How does a binder grip a helical surface that is crowded with charge? This site on the small ribosomal subunit protein bS6 from Synergistota mixes glutamates with a lysine, an arginine and a few hydrophobic residues, and polar groups that give up water there need suitable partners in return.

The target sequence is: MRPYEMLVLMSAELEDHKEEIEKIEEVLTGLEGEIVKTDAWGRKRLAYPIDKKTEGFYALFTFKLSPDQLGELNRVLGLRPNVYRQMVIRLDEK

The starting binder, a nanobody (VHH), is: QVQLVESGGGLVQAGDSLRLACAASGITSSKLPMGWFRQAPGKEREYIARISWRGTLIYYADSVKGRYTISRDNAKNTAYLQMNSLKPEDTANYYCAAGYVLDPRDPEDEVKYWGQGTQVTVSS

Co-folded model of the target and the binder:
């Protein structure tokens, strides 16, 4: 298990961003990940439009996961229509 | 490898109740949502209910809302579907599924494990 941060950009138009965050947490735990911390950063204006949207909702997930599960994490999050982008950073990499 | 085994199907009369169980067997440390689908003869498979691993996110299709209740017992790795006020239109093969989230829009894309199904027949 390695430590990661994942910044997720989701639709600002969601009725309940807490519900989407909980669903992303379910993906992490379904991959046998350990959630350390989840931070909702809130609505932000995007520097560039994504799918013609000019705002998004950011959340930061801090977690531990086996590196061999990163491909599946990205695949499963890619199935979610309200998740626009994710960026995963390995915290112990130098 | 995880296997899902449904039980509790059978023949009942309209207005009766029935409880389906879906037991997960094999070694798993995954904490997956579980859900139920059904398929009547000649029809497309219908997604009817879902429960998250923590039990905090629950979905019901409009066709069963108010009549069906999904629950789970994580100590037994088992999900349950309580079906009340059954109608002949509820006649179908009922399939258990486990997968990530299982959102109502495209739930089958997230299914990791399927059960083999159990038949429910509701006579008038």
């Amino acid at each position: 298990m390695r430590p990661y941060e994942m910044l997720v950009l989701m639709s600002a138009e969601l009725e309940d961003h807490k519900e989407e965050i909980e669903k992303i947490e379910e993906v992490l735990t379904g991959l046998e990940g350990e959630i350390v911390k989840t931070d909702a950063w809130g609505r932000k204006r995007l520097a560039y439009p994504i799918d013609k949207k000019t705002e998004g909702f950011y959340a930061l997930f801090t977690f531990k996961l086996s590196p061999d599960q990163l491909g599946e994490l990205n695949r499963v999050l890619g199935l979610r229509p309200n998740v626009y982008r994710q960026m995963v950073i390995r915290l112990d990499e130098k | 490898q995880v296997q899902l085994v449904e039980s509790g199907g059978g023949l009942v009369q309209a207005g009766d109740s029935l409880r389906l169980a879906c037991a997960a067997s094999g070694i798993t440390s995954s904490k997956l949502p579980m859900g139920w689908f059904r398929q009547a003869p000649g029809k497309e498979r219908e997604y009817i209910a879902r429960i998250s691993w923590r039990g905090t996110l629950i979905y019901y299709a409009d066709s069963v809302k108010g009549r069906y209740t999904i629950s789970r017992d994580n100590a037994k790795n088992t999900a349950y579907l309580q079906m009340n006020s059954l109608k002949p239109e509820d006649t179908a093969n009922y399939y258990c599924a486990a997968g990530y989230v299982l959102d109502p829009r495209d739930p089958e894309d997230e299914v990791k494990y399927w059960g083999q199904g159990t038949q429910v027949t509701v006579s008038s």

Numbering runs sequentially along each chain rather than by an antibody scheme. All structures and outcomes here are computed, not measured. Each mutant is built on, and compared with, the incumbent, the best design so far.

What does V101T do in the binder's CDR3? It scores below the starting design. Val101 rests against target Lys23 and Arg80, whereas threonine keeps the Lys23 contact and hydrogen-bonds to Arg80. Nonpolar contact with the arginine may be worth more than a hydroxyl's bond.

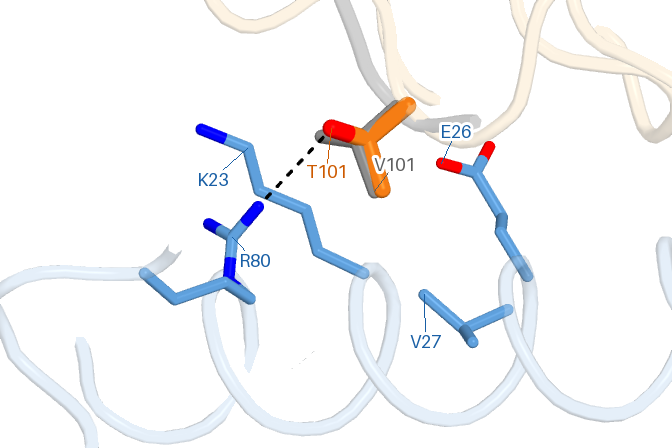
Close-up of V101T with target Lys23, Glu26, Val27 and Arg80, showing the old side chain in gray, the new one in orange and the target in blue. The close-ups each come from a single predicted structure, whose polar contacts are dashed; only those that persist from model to model count as bonds in the text.

What about K31G, in CDR1? Predicted binding is much weaker. The binder's Lys31 only grazes target Thr29 and Gly30, yet the glycine mutant cannot be placed reliably on the target. Such light contacts do not explain the loss.

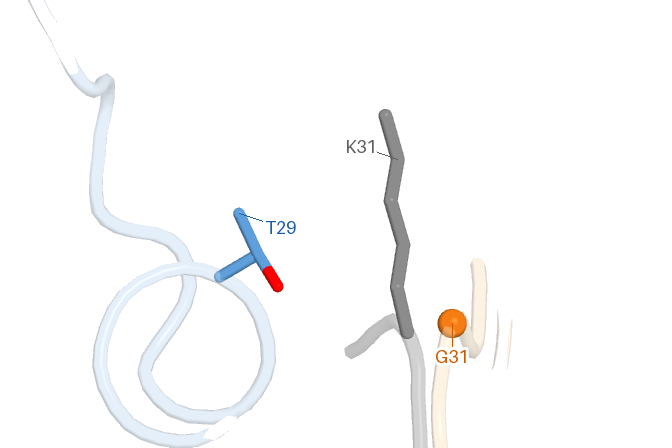
K31G, laid onto the earlier design's pose, beside target Thr29.

How does K31E fare at the same position? It ranks far lower, and its placement is also uncertain. An acid near target Glu32 could be repelled, but that is conjecture and would not account for the glycine result.

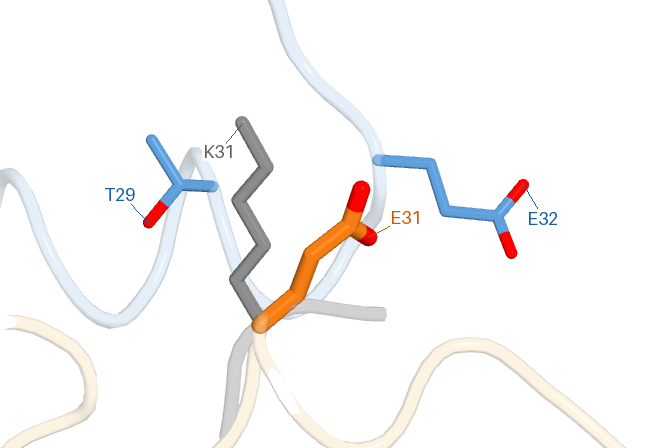
K31E, laid onto the earlier design's pose, with target Thr29 and Glu32.

What follows from P33A, also in CDR1? It is predicted to strengthen binding and becomes the incumbent. Pro33 lies against target Glu26, while alanine has no lasting contact. In CDR2, Ser52 now presses against Glu26 and Arg54 forms a salt bridge with it, though Val101 leaves target Arg80. Removing the proline ring may give neighboring residues better access to the glutamate.

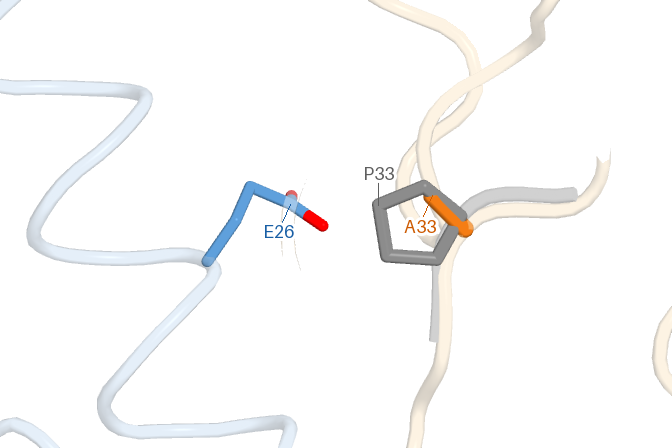
P33A beside target Glu26.

Where does L32V/D103S rank? It falls far below the incumbent. The binder's Leu32 covers target Gly30, which the shorter valine hardly reaches. In CDR3, Asp103 forms salt bridges with target Lys23 and Arg80, while serine offers only a hydrogen bond to Arg80. New bonds to the Gly30 backbone apparently fail to compensate, and either swap could be responsible.

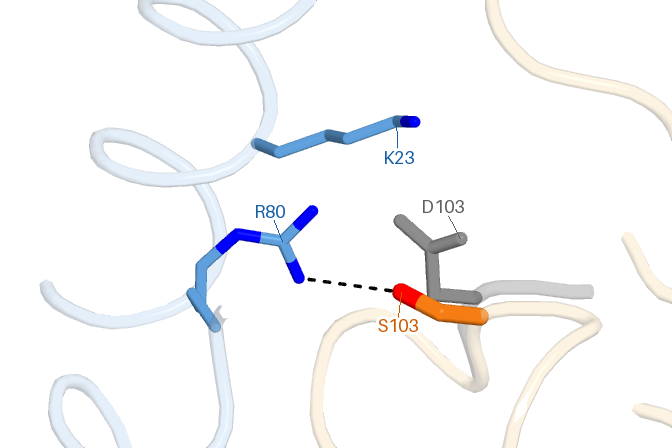
D103S with target Lys23 and Arg80.

What comes of S29Q/R54T/L57Y? This mutant is predicted to bind much worse. Glutamine at binder position 29 still touches target Glu32 but lacks serine's hydrogen bond. Threonine gives up Arg54's salt bridges to target Glu25 and Glu26, and tyrosine keeps Leu57's contacts with target Glu19 and Glu22 but loses Lys23. Lost charge pairing is a plausible cause, though no swap is isolated.

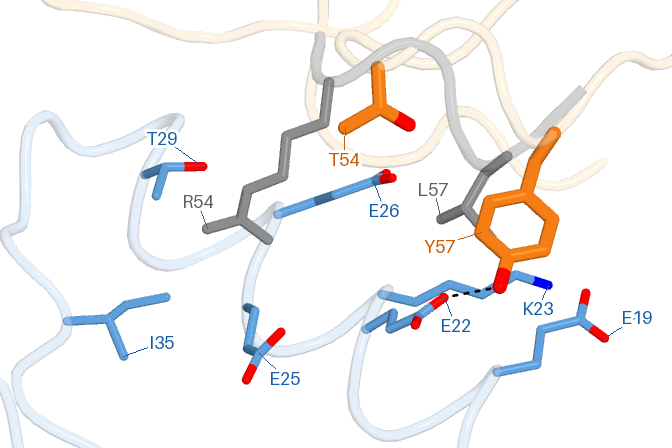
L57Y and R54T with target Glu19, Glu22, Lys23, Glu25, Glu26, Thr29 and Ile35.

How does R54N/Y100Q compare? It scores far below the incumbent and yields no dependable model of the complex. Arg54 pairs with target Glu25 and Glu26, while Tyr100 in CDR3 lies across target Val27, Gly30, Leu31 and Val76 and hydrogen-bonds to Glu72. Two neutral amides probably replace neither the positive charge nor the broad aromatic surface.

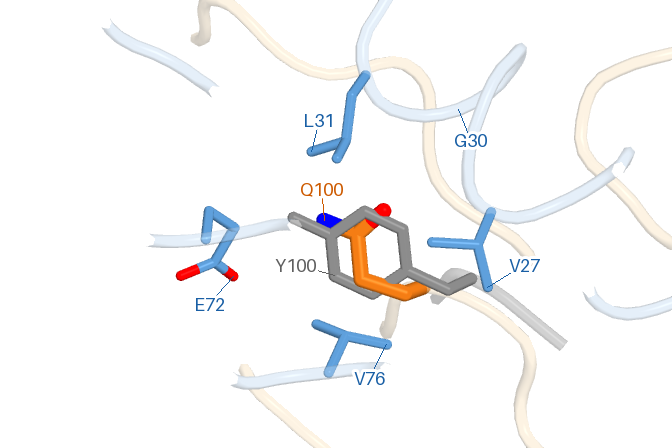
Y100Q with target Val27, Gly30, Leu31, Glu72 and Val76.

What is the effect of S30L/K31G/V101A? Predicted binding is stronger, and this mutant takes over as the incumbent. The binder's Leu30 has no persistent contact, much like the serine, which only brushed the target. Where Lys31 leaned on target Thr29, the backbone of Gly31 hydrogen-bonds to Thr29 and to the backbone of target Gly30. Ala101 keeps valine's contact with target Lys23 and adds a backbone bond to Glu26.

The binder's Trp53 also settles against target Glu26 and Thr29, and its Lys112 bonds to the target's Gly30 backbone, although the Arg54–Glu26 and Tyr100–Glu72 links go. Smaller side chains may allow a closer approach. Since K31G alone ranked far lower in the starting design, its effect seems to depend on the accompanying swaps or on P33A.

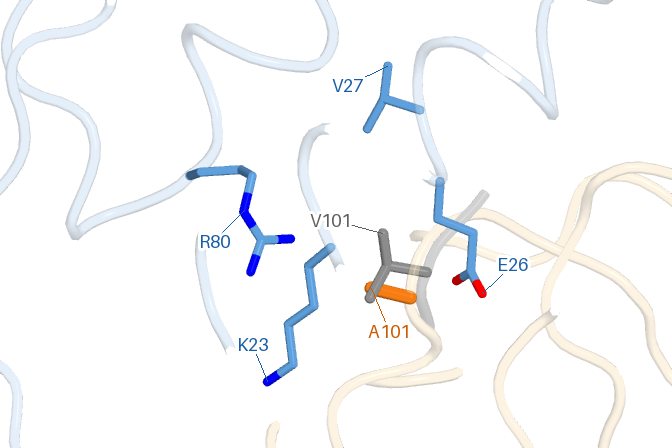
V101A with target Lys23, Glu26, Val27 and Arg80.

What happens with G31S? It is predicted to weaken binding sharply. Serine keeps the backbone bond to target Gly30 but merely rests against Thr29, losing glycine's hydrogen bond there. The binder's Trp53 and Ala101 lose their links to target Glu26, and Lys112 loses its bond to Gly30. In this setting, even a small side chain seems to disturb the close fit.

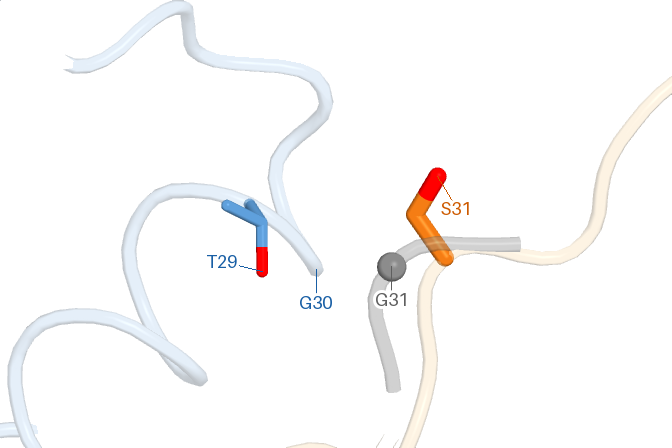
G31S with target Thr29 and Gly30.

How does L57S/G99S/A101N turn out? It ranks much lower. Serine at 57 abandons leucine's contacts with target Glu19, Glu22 and Lys23, and serine at 99 loses glycine's faint touch on Glu26. Asn101 hydrogen-bonds to target Glu26, Arg80 and the Lys23 backbone, but the binder's Asp103 and Glu110 both lose their salt bridges to Arg80. The added bonds may be a poor trade for lost packing and charge pairing.

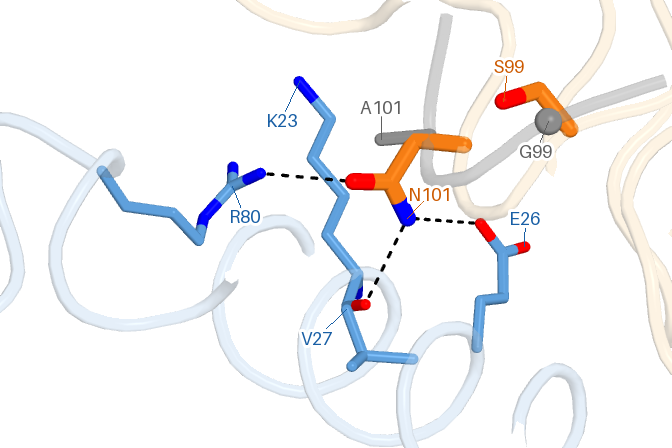
A101N and G99S with target Lys23, Glu26, Val27 and Arg80.

What does G31N/L57I/D103Y do? Predicted binding is far weaker, with no trustworthy pose to inspect. The swaps alter the glycine bonded to target Thr29 and Gly30, reshape the leucine beside Glu19, Glu22 and Lys23, and remove the acid paired with Lys23 and Arg80. Their separate costs are unknown.

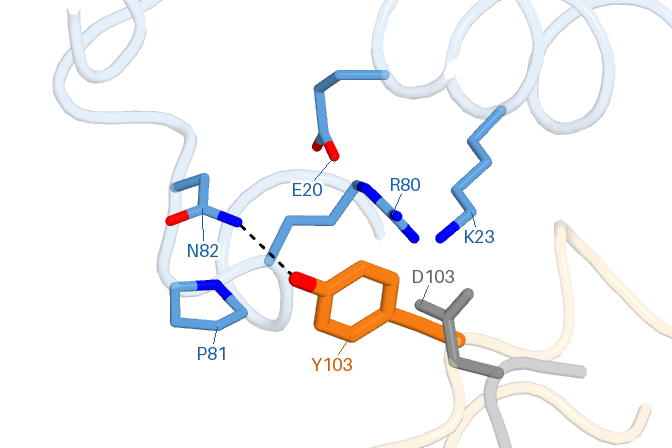
D103Y with target Glu20, Lys23, Arg80, Pro81 and Asn82.

And G99I/Y100F, both in CDR3? The pair scores far below the incumbent. Phenylalanine keeps tyrosine's contacts with target Gly30, Leu31 and Val76 but loses Val27. Isoleucine finds no stable partner, and nearby Ala101 loses its hold on target Lys23 and Glu26. Bulk in place of Gly99 may displace the loop, though the missing tyrosine hydroxyl could also matter.

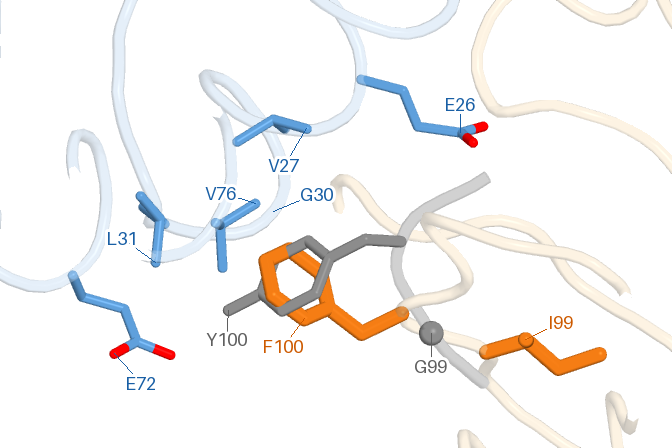
Y100F and G99I with target Glu26, Val27, Gly30, Leu31, Glu72 and Val76.

Where does G31N/T56S land? It is predicted to bind far worse. Ser56 in CDR2 preserves threonine's hydrogen bond to target Glu22. Asn31 keeps the backbone bond to target Gly30 but loses the one to Thr29, and Trp53 and Ala101 again lose their links to target Glu26. The resemblance to G31S suggests position 31 as the likelier cause.

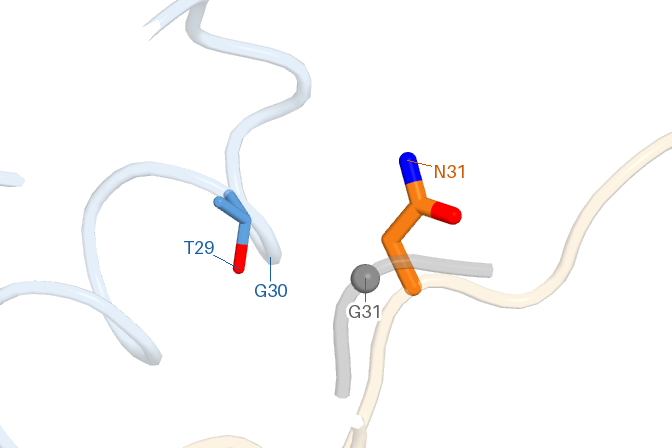
G31N with target Thr29 and Gly30.

What results from A101V/D106N? It scores above the incumbent and replaces it. The restored valine retains alanine's contact with target Lys23 and backbone bond to Glu26, and also reaches Arg80. Position 106 in CDR3 stays clear of the target with either residue. The added nonpolar contact is the visible gain, but removing a negative charge may also help against this acidic surface.

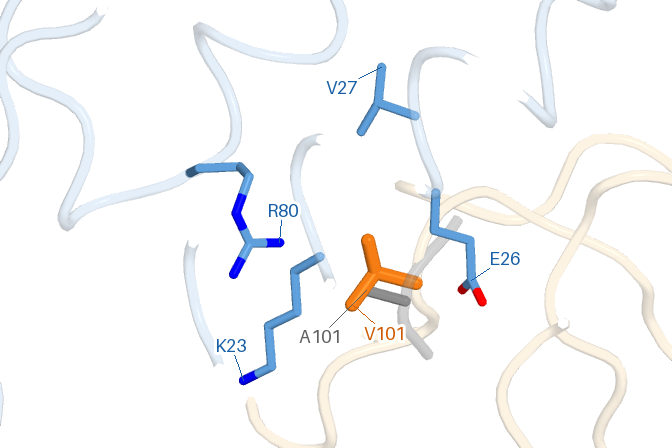
A101V with target Lys23, Glu26, Val27 and Arg80.

How does L32M/D103N perform? It ranks far lower. Methionine covers target Gly30 as leucine does, but asparagine loses Asp103's contacts, including the salt bridges to target Lys23 and Arg80. Val101 also loses its backbone bond to target Glu26. Because asparagine is close to aspartate in shape, the missing charge is the main suspect, though it is not tested alone.

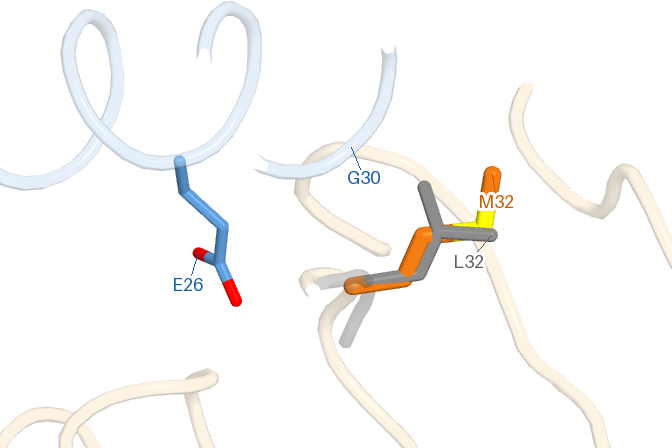
L32M with target Glu26 and Gly30.

What about T56I/G99L? Predicted binding is much weaker, and the binder's position is unresolved. Isoleucine lacks the hydroxyl that Thr56 offers to target Glu22. Gly99 has no regular target contact, so leucine there might act by crowding the loop. Either change could account for the drop.

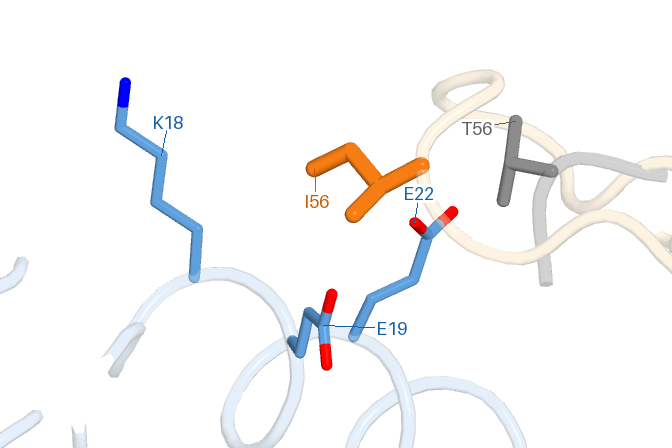
T56I with target Lys18, Glu19 and Glu22.

What does I27L/Y100R/D103R bring? It scores far below the incumbent and adopts a different pose. In CDR1, leucine loses Ile27's marginal contact with target Glu32. Arg100 lies against target Thr29 and Glu32 instead of tyrosine's hydrophobic patch, and Arg103 only skims target Gly30. Positive charge probably suits neither that patch nor Lys23 and Arg80, the former partners of Asp103.

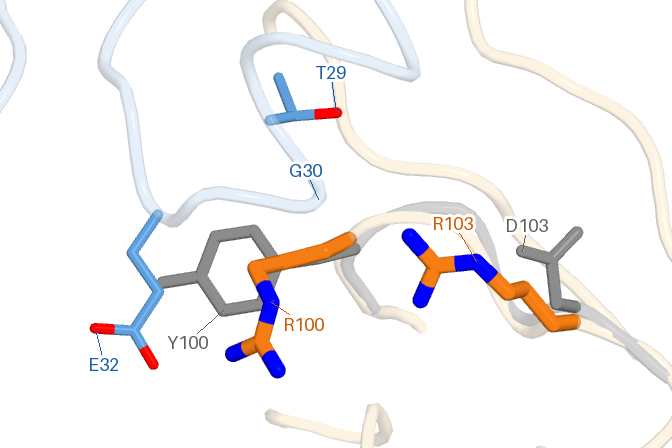
Y100R and D103R, with the old binder laid onto the new pose, beside target Thr29, Gly30 and Glu32.

What is the effect of R105M in CDR3? It is predicted to weaken binding. Arg105 only brushes target Pro81, and methionine makes no lasting contact. Elsewhere, Trp53 and Val101 lose their hold on target Glu26, while Arg54 and Tyr100 gain hydrogen bonds. The local contacts explain little, so the effect may be indirect.

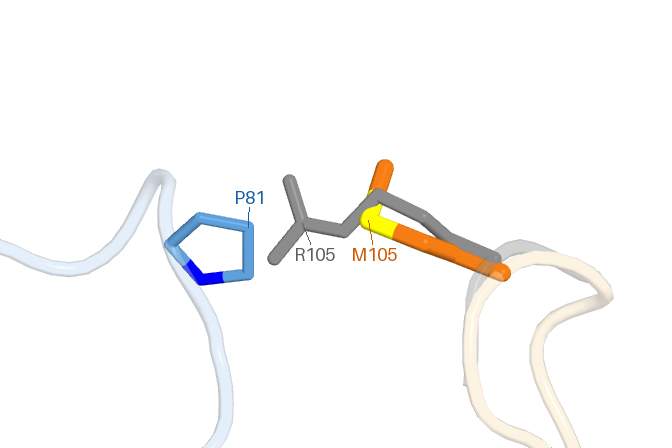
R105M beside target Pro81.

Which design is best overall? It is the A101V/D106N mutant, which differs from the start by S30L/K31G/P33A/D106N. It ranks far higher than the starting design, and its interface is modelled with confidence.

Its sequence is: QVQLVESGGGLVQAGDSLRLACAASGITSLGLAMGWFRQAPGKEREYIARISWRGTLIYYADSVKGRYTISRDNAKNTAYLQMNSLKPEDTANYYCAAGYVLDPRNPEDEVKYWGQGTQVTVSS

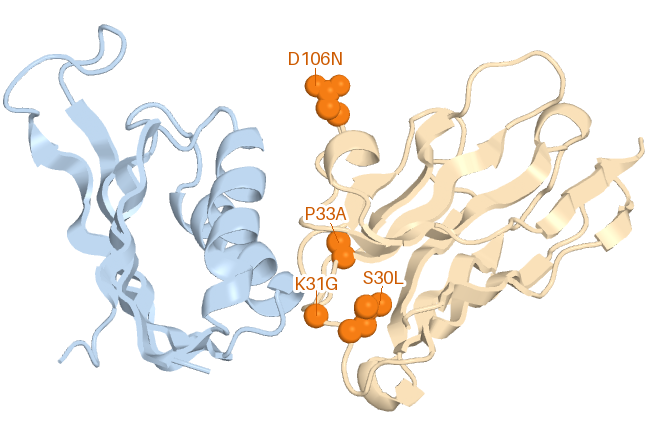
The whole final complex, with the target in pale blue, the binder in pale orange and the side chains that differ from the start as orange spheres.

What does this target want from a binder? The predictions favor an aromatic Tyr100 over target Val27, Gly30, Leu31 and Val76, a small nonpolar Val101 against Lys23 and Arg80, and an acidic Asp103 paired with both of those basic residues, with Glu110 also meeting Arg80. Along the glutamate-rich helix, the favored design sets Trp53 against target Glu26 and Thr29, a positive Arg54 at Glu25, the Thr56 hydroxyl at Glu22, and Leu57 across Glu19, Glu22 and Lys23. In CDR1 the predictions favor Leu32 over target Gly30, alanine rather than proline at 33 and, in this background, glycine at 31 for backbone bonding to target Thr29 and Gly30.

They argue against adding a side chain at binder position 99 or, once that backbone fit has formed, at 31. They also disfavor polar residues at 101 and the loss of charge at 54, 103 or 105. Much of this rests on mutants with several swaps, so it supports the overall arrangement more firmly than any single residue.